# Tuning an antibody against fluoroacetyl-CoA thioesterase

The target is fluoroacetyl-CoA thioesterase, a bacterial enzyme that hydrolyzes fluoroacetyl-CoA.

Target sequence: MHIPVGVSATKTWTVTRELTIARVDDRLPAVLATPMMIYLMEIAAAEAIQPYLPEGWISVGISVAVRHLAATPVGMTVTARAEVVAVDERSVTFSVEAYDEREKIGEGTHARAPIELARFLHRLAVKTPPETA

Its binding site runs from a helix carrying Ala46 and Gln50, through a loop containing Pro54 and Glu55, into a strand bearing Ile58. Alongside lie Glu116, Leu117 and Arg119, so the surface mixes charged and nonpolar patches.

The binder is an antibody Fv, numbered sequentially along each chain.

Starting design: VH: QVQLVQSGAEVKKPGSSVKVSCKASGYTAIYDSSSWVRQAPGQGLEYLGYIDLDDGYTNYNDKFKGRVTITADKSTSTAYMELSSLRSEDTAVYYCARLLLYEDPKSSQVWGQGTMVTVSS VL: DVVMTQSPLSLPVTLGQPASISCRSSQSLQVYGFVTFLYWFQQRPGQSPRRLIYKGSIRESGVPDRFSGSGSGTDFTLKISRVEAEDVGVYYCMQNLQSPHTFGQGTKLEIK

Here is the predicted structure of the unmutated complex.
Amino acid sequence: MHIPVGVSATKTWTVTRELTIARVDDRLPAVLATPMMIYLMEIAAAEAIQPYLPEGWISVGISVAVRHLAATPVGMTVTARAEVVAVDERSVTFSVEAYDEREKIGEGTHARAPIELARFLHRLAVKTPPETA
Amino acid sequence: QVQLVQSGAEVKKPGSSVKVSCKASGYTAIYDSSSWVRQAPGQGLEYLGYIDLDDGYTNYNDKFKGRVTITADKSTSTAYMELSSLRSEDTAVYYCARLLLYEDPKSSQVWGQGTMVTVSS
Amino acid sequence: DVVMTQSPLSLPVTLGQPASISCRSSQSLQVYGFVTFLYWFQQRPGQSPRRLIYKGSIRESGVPDRFSGSGSGTDFTLKISRVEAEDVGVYYCMQNLQSPHTFGQGTKLEIK
């Protein structure tokens, strides 16, 4: 596989209540949850490299090292950008950033591994829960 | 142009084995796999399994449970499918297909001409 | 196993008219919302199958633009905008999201 350094993609969401930490408890602030900002960054990274992957392949995340720098309330948009900064035999490393309409809200690094999905799922299927006594 | 040429038709007795070959000629793309599909007379397509031609990983349809073996010889660009313990319901045309990837993000799939395997008592 | 259900199974069509074939899967064939594991094949009488559409909507090289694939999630459609005599044959959808790869039952297209 040949994945160019510098290839990038963006992904934009409008923050809905389901994307906030208030989703399960109305007493919590209705602001974009950190895991959801990270997920948006992951989606951007996956989209950036998908055109360079073989048919039947996707990428899966292997590491995330990001900071969530500012809160974003319901109704604002958030855009994540991912850019390939390094490629090795088994992984791709991204610089990731996120912005709301006013400021940068997150930044860091993310790594993904290209995998053949059907093969991965077949291997995963042999990992079964331990038998109960 | 990549072409897949399969071995000739076979007539087999129940309980025996058959091994069908599938030779590729022409330029082979960067990533490649060999898939096997069969079609009983008047019926639809049924997947048997595939082999990853890079590292030899195989995946089989569990319906055939231990009866199907797919192998490849990379030096001759030939893949093989062996079906053991043949039964009359294994009578079918057996196809190989290869997924070819080019340097840009394109794919192409090429099919062999088919091999009729007849299992009769 | 992912079950692939085609409709109709028999499709008589007047020459020059459009045709539409539906394929429904027992589970979503999309990952991340943009990777689609759905394919369409054509098998003309007496011939090997050939792939027409991959990744749900992308035409294989050499396939006429009167063929188009669309759909998302569990519902997919193959359309032929103007049926020609050479389009007679059986059409199959297929998924490769999970092992084993599975095909629909086939749709036989005939000129009436």
């Amino acid at each position: 596989m040949h994945i160019p350094v510098g290839v990038s993609a963006t992904k934009t969401w409008t923050v809905t209540r389901e994307l906030t930490i208030a989703r399960v408890d109305d007493r919590l602030p209705a602001v974009l949850a950190t895991p959801m900002m990270i997920y948006l960054m992951e989606i951007a990274a996956a989209e950036a490299i998908q055109p360079y992957l073989p048919e039947g392949w996707i990428s899966v995340g292997i590491s995330v090292a990001v900071r969530h720098l500012a809160a974003t309330p319901v109704g604002m948009t958030v855009t994540a950008r991912a850019e390939v900064v390094a490629v090795d035999e088994r992984s791709v490393t991204f610089s990731v950033e996120a912005y709301d309409e006013r400021e940068k809200i997150g930044e860091g690094t993310h790594a993904r591994a290209p995998i053949e999905l059907a093969r991965f799922l077949h291997r995963l299927a042999v990992k079964t829960p331990p038998e109960t006594a | 142009q990549v072409q897949l040429v399969q071995s000739g038709a076979e007539v087999k007795k129940p309980g025996s084995s058959v091994k069908v070959s599938c030779k590729a000629s022409g330029y082979t793309a960067i990533y490649d796999s060999s898939s096997w599909v069969r079609q009983a007379p008047g019926q639809g397509l049924e997947y048997l399994g595939y082999i990853d031609l890079d590292d030899g990983y195989t995946n089989y349809n569990d319906k055939f449970k231990g009866r199907v073996t797919i192998t490849a010889d990379k030096s001759t660009s030939t893949a093989y499918m062996e079906l053991s313990s043949l039964r009359s319901e294994d009578t079918a045309v057996y196809y190989c297909a290869r997924l070819l990837l080019y340097e840009d993000p394109k794919s192409s799939q090429v099919w062999g001409q088919g091999t009729m395997v007849t299992v009769s008592s | 196993d992912v079950v692939m259900t085609q409709s109709p199974l028999s499709l008589p069509v007047t020459l020059g008219q459009p045709a539409s074939i539906s394929c429904r899967s027992s589970q979503s064939l999309q990952v991340y919302g943009f990777v689609t594991f759905l394919y369409w094949f054509q098998q003309r009488p007496g011939q090997s199958p050939r792939r027409l559409i991959y990744k749900g909507s992308i035409r294989e090289s050499g396939v006429p633009d009167r063929f188009s694939g669309s759909g998302s999630g569990t519902d997919f459609t193959l359309k032929i905008s103007r049926v020609e005599a050479e389009d007679v044959g059986v059409y199959y959808c297929m998924q490769n999201l999970q092992s084993p790869h599975t095909f629909g039952q086939g749709t036989k297209l005939e000129i009436k």

All structures and outcomes here come from computation, and none has been checked in the laboratory. Each candidate is compared with its parent, the best design so far.

## Heavy-chain Y57F

Does this tyrosine need its hydroxyl? Without it, the candidate ranks far lower. Heavy-chain Tyr57 rests against target Arg119, but the phenylalanine version cannot be placed reliably on the target. The hydroxyl may matter, though the contacts do not show why.

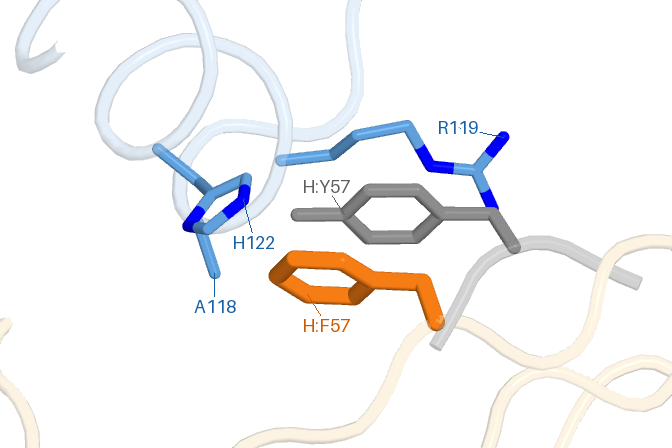
Heavy-chain Y57F, with the old side chain in gray, the new one in orange, and target Ala118, Arg119 and His122 in blue. Dashes in these pictures mark polar contacts in a single prediction; the description keeps to bonds found in a majority of the models.

## Light-chain F37Q

Can glutamine stand in for an aromatic ring? This mutation is predicted to destabilize the complex severely. Light-chain Phe37 covers target Gly56, Ile58 and Leu117, and no dependable binding geometry emerges with glutamine. A polar amide probably suits that nonpolar patch poorly.

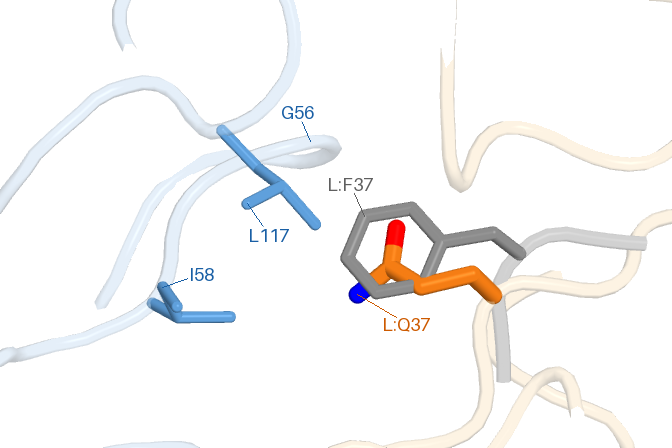
Light-chain F37Q beside target Gly56, Ile58 and Leu117.

## Heavy-chain L99I and light-chain Y54R

What comes of pairing a leucine isomer with a new positive charge? The candidate ranks about level with the parent, which stays. Heavy-chain Ile99 leans on target Glu55 as leucine does. Light-chain Arg54 forms a salt bridge with that glutamate, which tyrosine only grazes, and light-chain Tyr39 adds a hydrogen bond to it. However, light-chain Val31 leaves target Ile58, perhaps offsetting the gains.

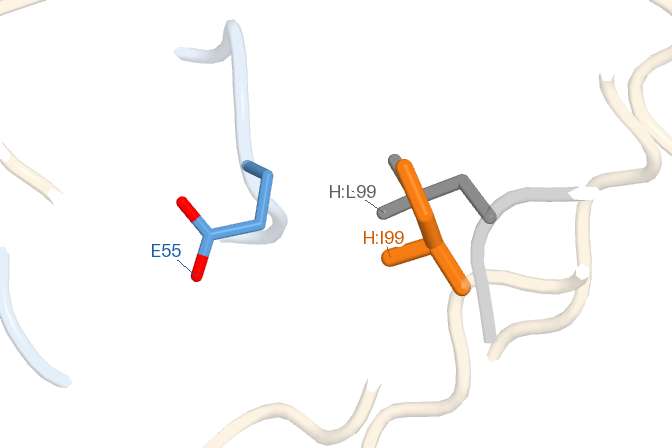
Heavy-chain L99I next to target Glu55.

## Light-chain L97M

How does an unbranched side chain fare in place of leucine? It outperforms in silico by a wide margin, and this candidate becomes the parent. Light-chain Met97 keeps the contact with target Leu117 and adds a backbone-to-backbone hydrogen bond with target Ala118. Methionine's flexibility plausibly lets the main chains settle together while preserving the hydrophobic packing.

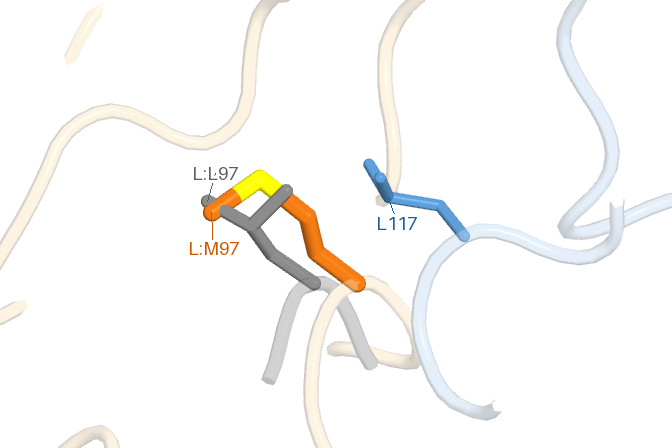
Light-chain L97M with target Leu117.

## Light-chain N96T

What if the neighboring asparagine becomes threonine? The mutation is expected to reduce affinity. Light-chain Asn96 only brushes target Glu55, Gly56 and Ala118, and threonine retains just the last. The backbone bond between light-chain Met97 and target Ala118 also disappears, suggesting that a residue with little direct contact can still help position its loop.

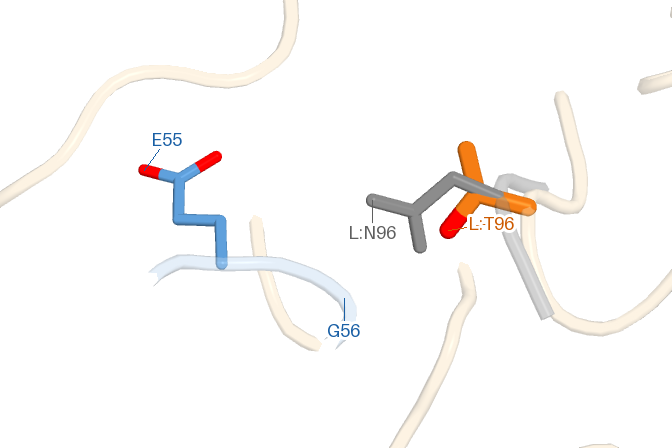
Light-chain N96T near target Glu55 and Gly56.

## Heavy-chain Y50R

Is arginine a better partner here than tyrosine? The candidate ranks lower than the parent. Heavy-chain Tyr50 hydrogen-bonds to target Glu116, and arginine turns this into a salt bridge, while light-chain Lys55 gains contact with target Glu55. These gains leave the result unexplained, although stripping water from a charged group can cost more than an ion pair repays.

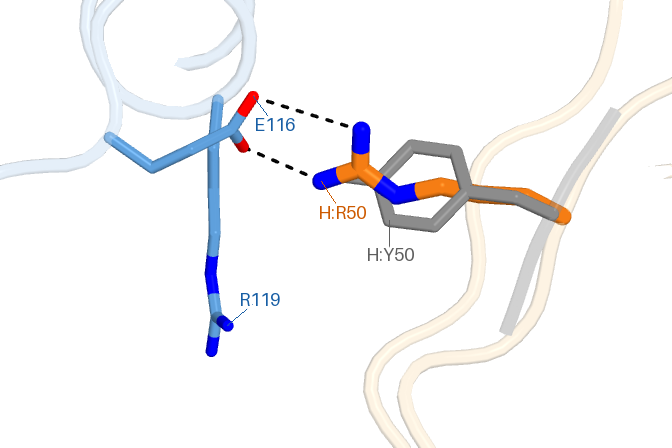
Heavy-chain Y50R alongside target Glu116 and Arg119.

## Heavy-chain Y102G and light-chain V35A

What happens when both side chains shrink? The result is expected to be a weaker binder. Heavy-chain position 102 has no lasting target contact either way. Light-chain Ala35 keeps valine's contact with target Gln50 but no longer reaches Ile58. Light-chain Val31 and Tyr32 also lose target Ile58, and light-chain Met97 loses its backbone bond. New contacts from light-chain Tyr39 and Lys55 apparently fail to compensate, though neither mutation can be blamed alone.

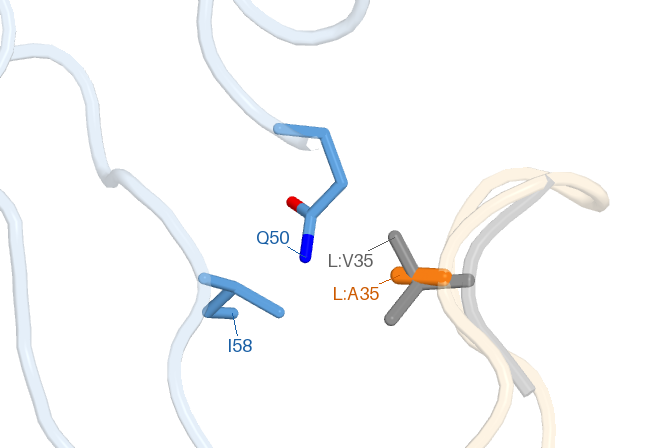
Light-chain V35A with target Gln50 and Ile58.

## Light-chain Q98F

Would a hydrophobic ring serve better than glutamine? Phenylalanine underperforms in silico. Both residues lie against target Leu121, so the ring finds no new partner, and heavy-chain Leu99 loses contact with target Glu55. The added bulk may shift how the antibody sits.

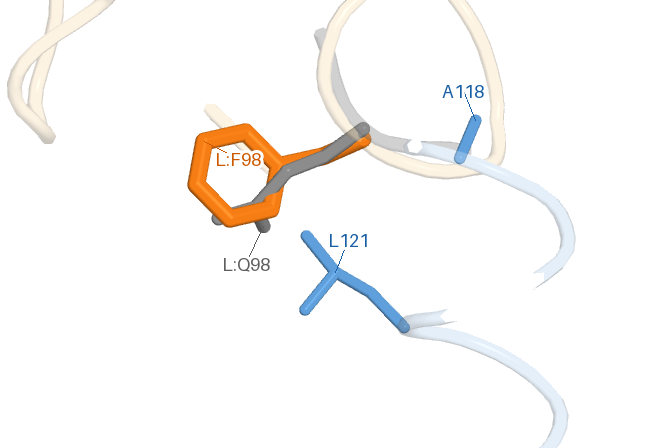
Light-chain Q98F beside target Ala118 and Leu121.

## Heavy-chain Y57W

How does a larger ring do at this position? It is predicted to destabilize the complex. Tryptophan keeps tyrosine's packing against target Arg119 and also reaches His122, so the contacts alone do not account for the drop. Since phenylalanine also ranks lower, tyrosine's combination of ring and hydroxyl seems preferred.

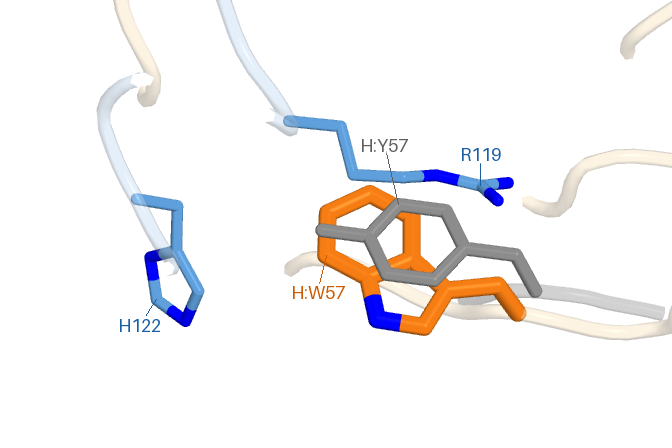
Heavy-chain Y57W near target Arg119 and His122.

## Heavy-chain D55Y and light-chain N96W

Can aromatics replace these small polar residues? Together they are expected to reduce affinity sharply. In the parent, heavy-chain Asp55 forms a salt bridge with target Arg119, while light-chain Asn96 skims the surface. The candidate has no trustworthy modelled arrangement, which could reflect the lost charge, crowding by tryptophan, or both.

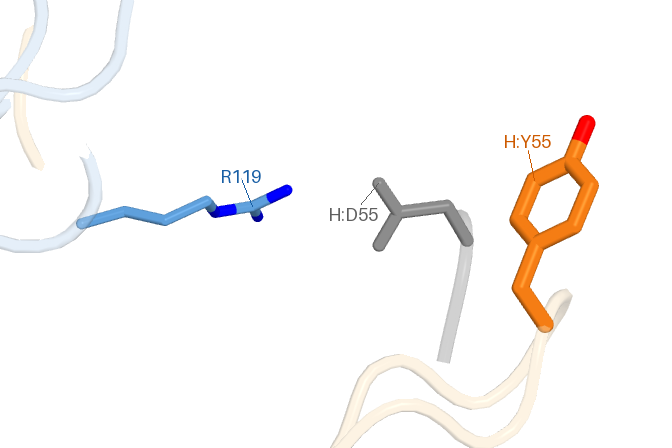
Heavy-chain D55Y, overlaid on the parent's pose, with target Arg119.

## Light-chain Y32H and N96E

What do histidine and glutamate bring to these loops? The candidate ranks far below the parent. Light-chain Tyr32 nestles against target Ile43, Ala46 and Ile58, and hydrogen-bonds to target Arg112 and the Ser59 backbone. With both mutations, the antibody's placement is uncertain. Histidine may be too short to make those bonds, and glutamate may be repelled by target Glu55, but the effects cannot be separated.

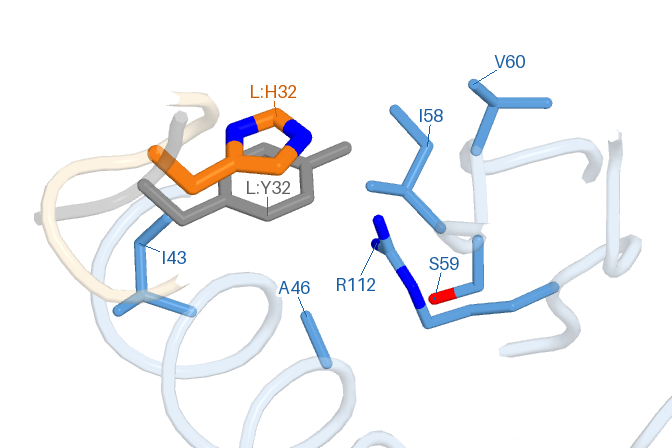
Light-chain Y32H, overlaid on the parent's pose, among target Ile43, Ala46, Ile58, Ser59, Val60 and Arg112.

## Heavy-chain L99K and light-chain V35N

Do polar side chains suit these hydrophobic positions? The pair underperforms in silico. Heavy-chain Lys99 hardly meets target Glu55 despite its opposite charge, whereas leucine packs against it. Light-chain Asn35 keeps valine's contacts and adds a hydrogen bond to target Gln50, but light-chain Val31 and Tyr32 lose target Ile58. The lost packing may outweigh the new bond.

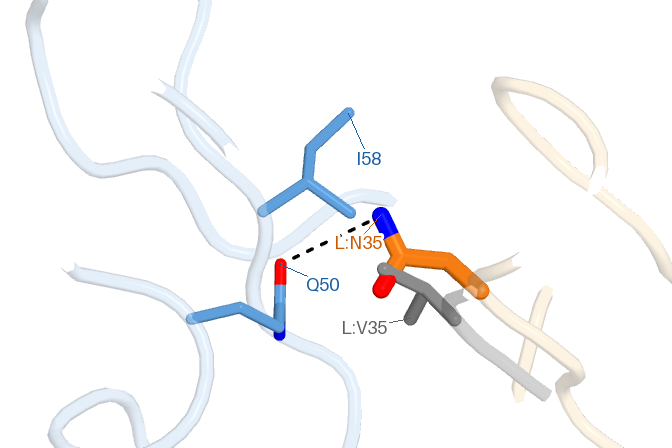
Light-chain V35N next to target Gln50 and Ile58.

## Heavy-chain L101M and P105G

What follows from putting more flexible residues into CDR-H3? The mutations are expected to enhance affinity, and both pass into the new parent. Heavy-chain Leu101 touches only target Pro54, while methionine extends along Tyr52, Leu53 and Pro54. Heavy-chain Gly105 grazes target Pro51, where the outgoing parent's proline makes no persistent contact. Light-chain Lys55 gains target Glu55, and light-chain Phe37 loses target Ile58. Methionine's reach and glycine's freedom may both help, so the credit goes to the pair.

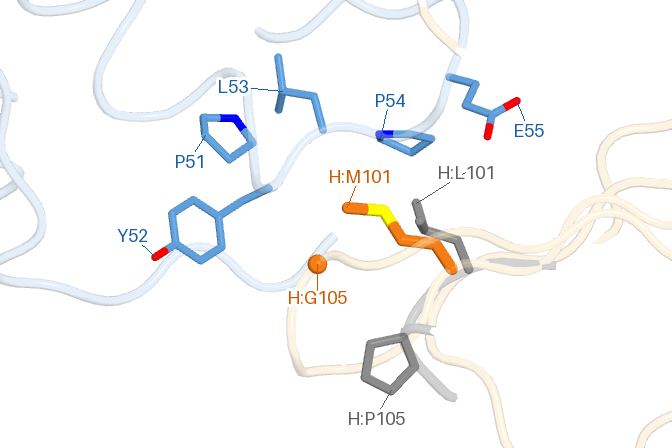
Heavy-chain L101M and P105G along target Pro51, Tyr52, Leu53, Pro54 and Glu55.

## Heavy-chain I30Y and D52E

Is there anything to gain from a ring and a longer acid? This candidate is expected to be a weaker binder. Heavy-chain position 30 contacts target His2 either way. Heavy-chain Glu52 loses aspartate's salt bridge with target Arg119 yet stays near the negatively charged target Glu116, probably an unfavorable trade. Heavy-chain Met101 and Ser107 and light-chain Val31 also lose some packing.

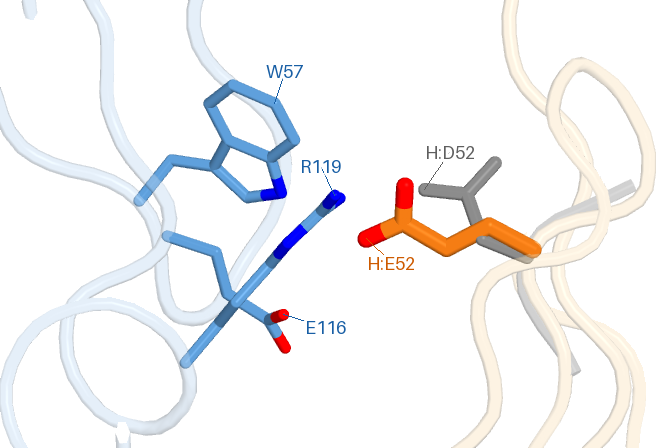
Heavy-chain D52E with target Trp57, Glu116 and Arg119.

## Heavy-chain Y31F

Does the hydroxyl matter on this tyrosine? The ranking is essentially unchanged, so the parent is kept. Phenylalanine preserves the contact with target Pro54 and adds Trp57, while light-chain Lys55 loses target Glu55. Here the ring appears sufficient.

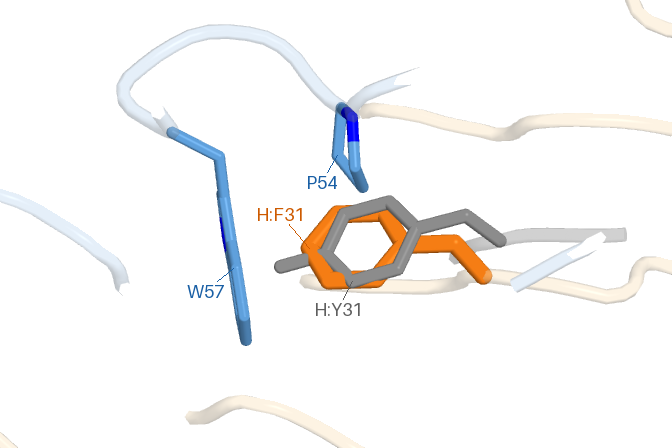
Heavy-chain Y31F beside target Pro54 and Trp57.

## Heavy-chain Y31V and light-chain V35P

What about valine at that position, together with proline in CDR-L1? The combination underperforms badly in silico. Heavy-chain Val31 loses tyrosine's hold on target Pro54, and light-chain Pro35 keeps target Gln50 but gives up Ile58. Light-chain Phe34 picks up that isoleucine, yet light-chain Val31 and Tyr32 and heavy-chain Ser107 all shed packing. The missing ring and a backbone constrained by proline could each contribute.

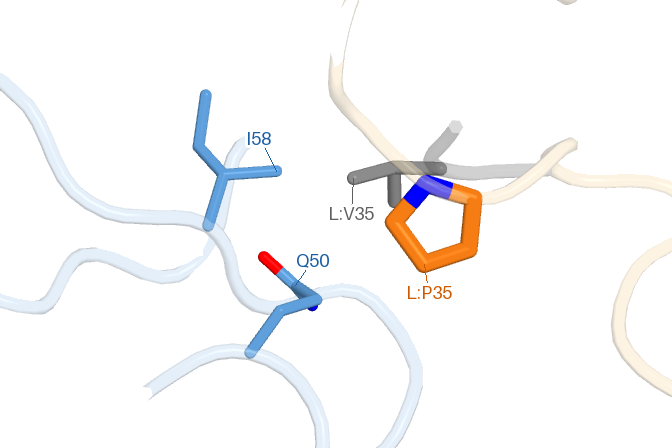
Light-chain V35P near target Gln50 and Ile58.

## The resulting design and what the target wants

The best design carries light-chain L97M with heavy-chain L101M and P105G, and it ranks far higher than the start.

Final design: VH: QVQLVQSGAEVKKPGSSVKVSCKASGYTAIYDSSSWVRQAPGQGLEYLGYIDLDDGYTNYNDKFKGRVTITADKSTSTAYMELSSLRSEDTAVYYCARLLMYEDGKSSQVWGQGTMVTVSS VL: DVVMTQSPLSLPVTLGQPASISCRSSQSLQVYGFVTFLYWFQQRPGQSPRRLIYKGSIRESGVPDRFSGSGSGTDFTLKISRVEAEDVGVYYCMQNMQSPHTFGQGTKLEIK

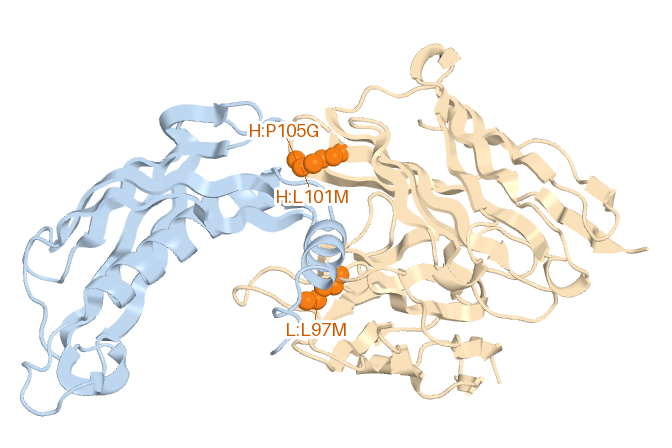
The final complex, with the target in pale blue, the binder in pale orange, and side chains that differ from the start as orange spheres.

On the light chain, the predictions favor aromatic and nonpolar cover around target Ile58 and Leu117, supplied by Tyr32, Val35 and Phe37. The clearest single gain is flexible methionine at light-chain position 97, where side-chain packing comes with a backbone hydrogen bond. Its neighbors, Asn96 and Gln98, are best retained.

On the heavy chain, they favor Met101 together with Gly105 along the target stretch from Pro51 to Pro54, an aromatic ring at position 31, and leucine or isoleucine at 99. Facing target Glu116 and Arg119, they favor heavy-chain tyrosines at 50 and 57 and short acids at 52 and 55.

The predictions argue against making the nonpolar contacts polar, shrinking light-chain Val35, or giving up the salt bridges to target Arg119, although much of that evidence comes from paired mutations. An extra salt bridge or a larger ring is no assurance of progress, so judge each mutation by the contacts it preserves across the interface as well as those it adds.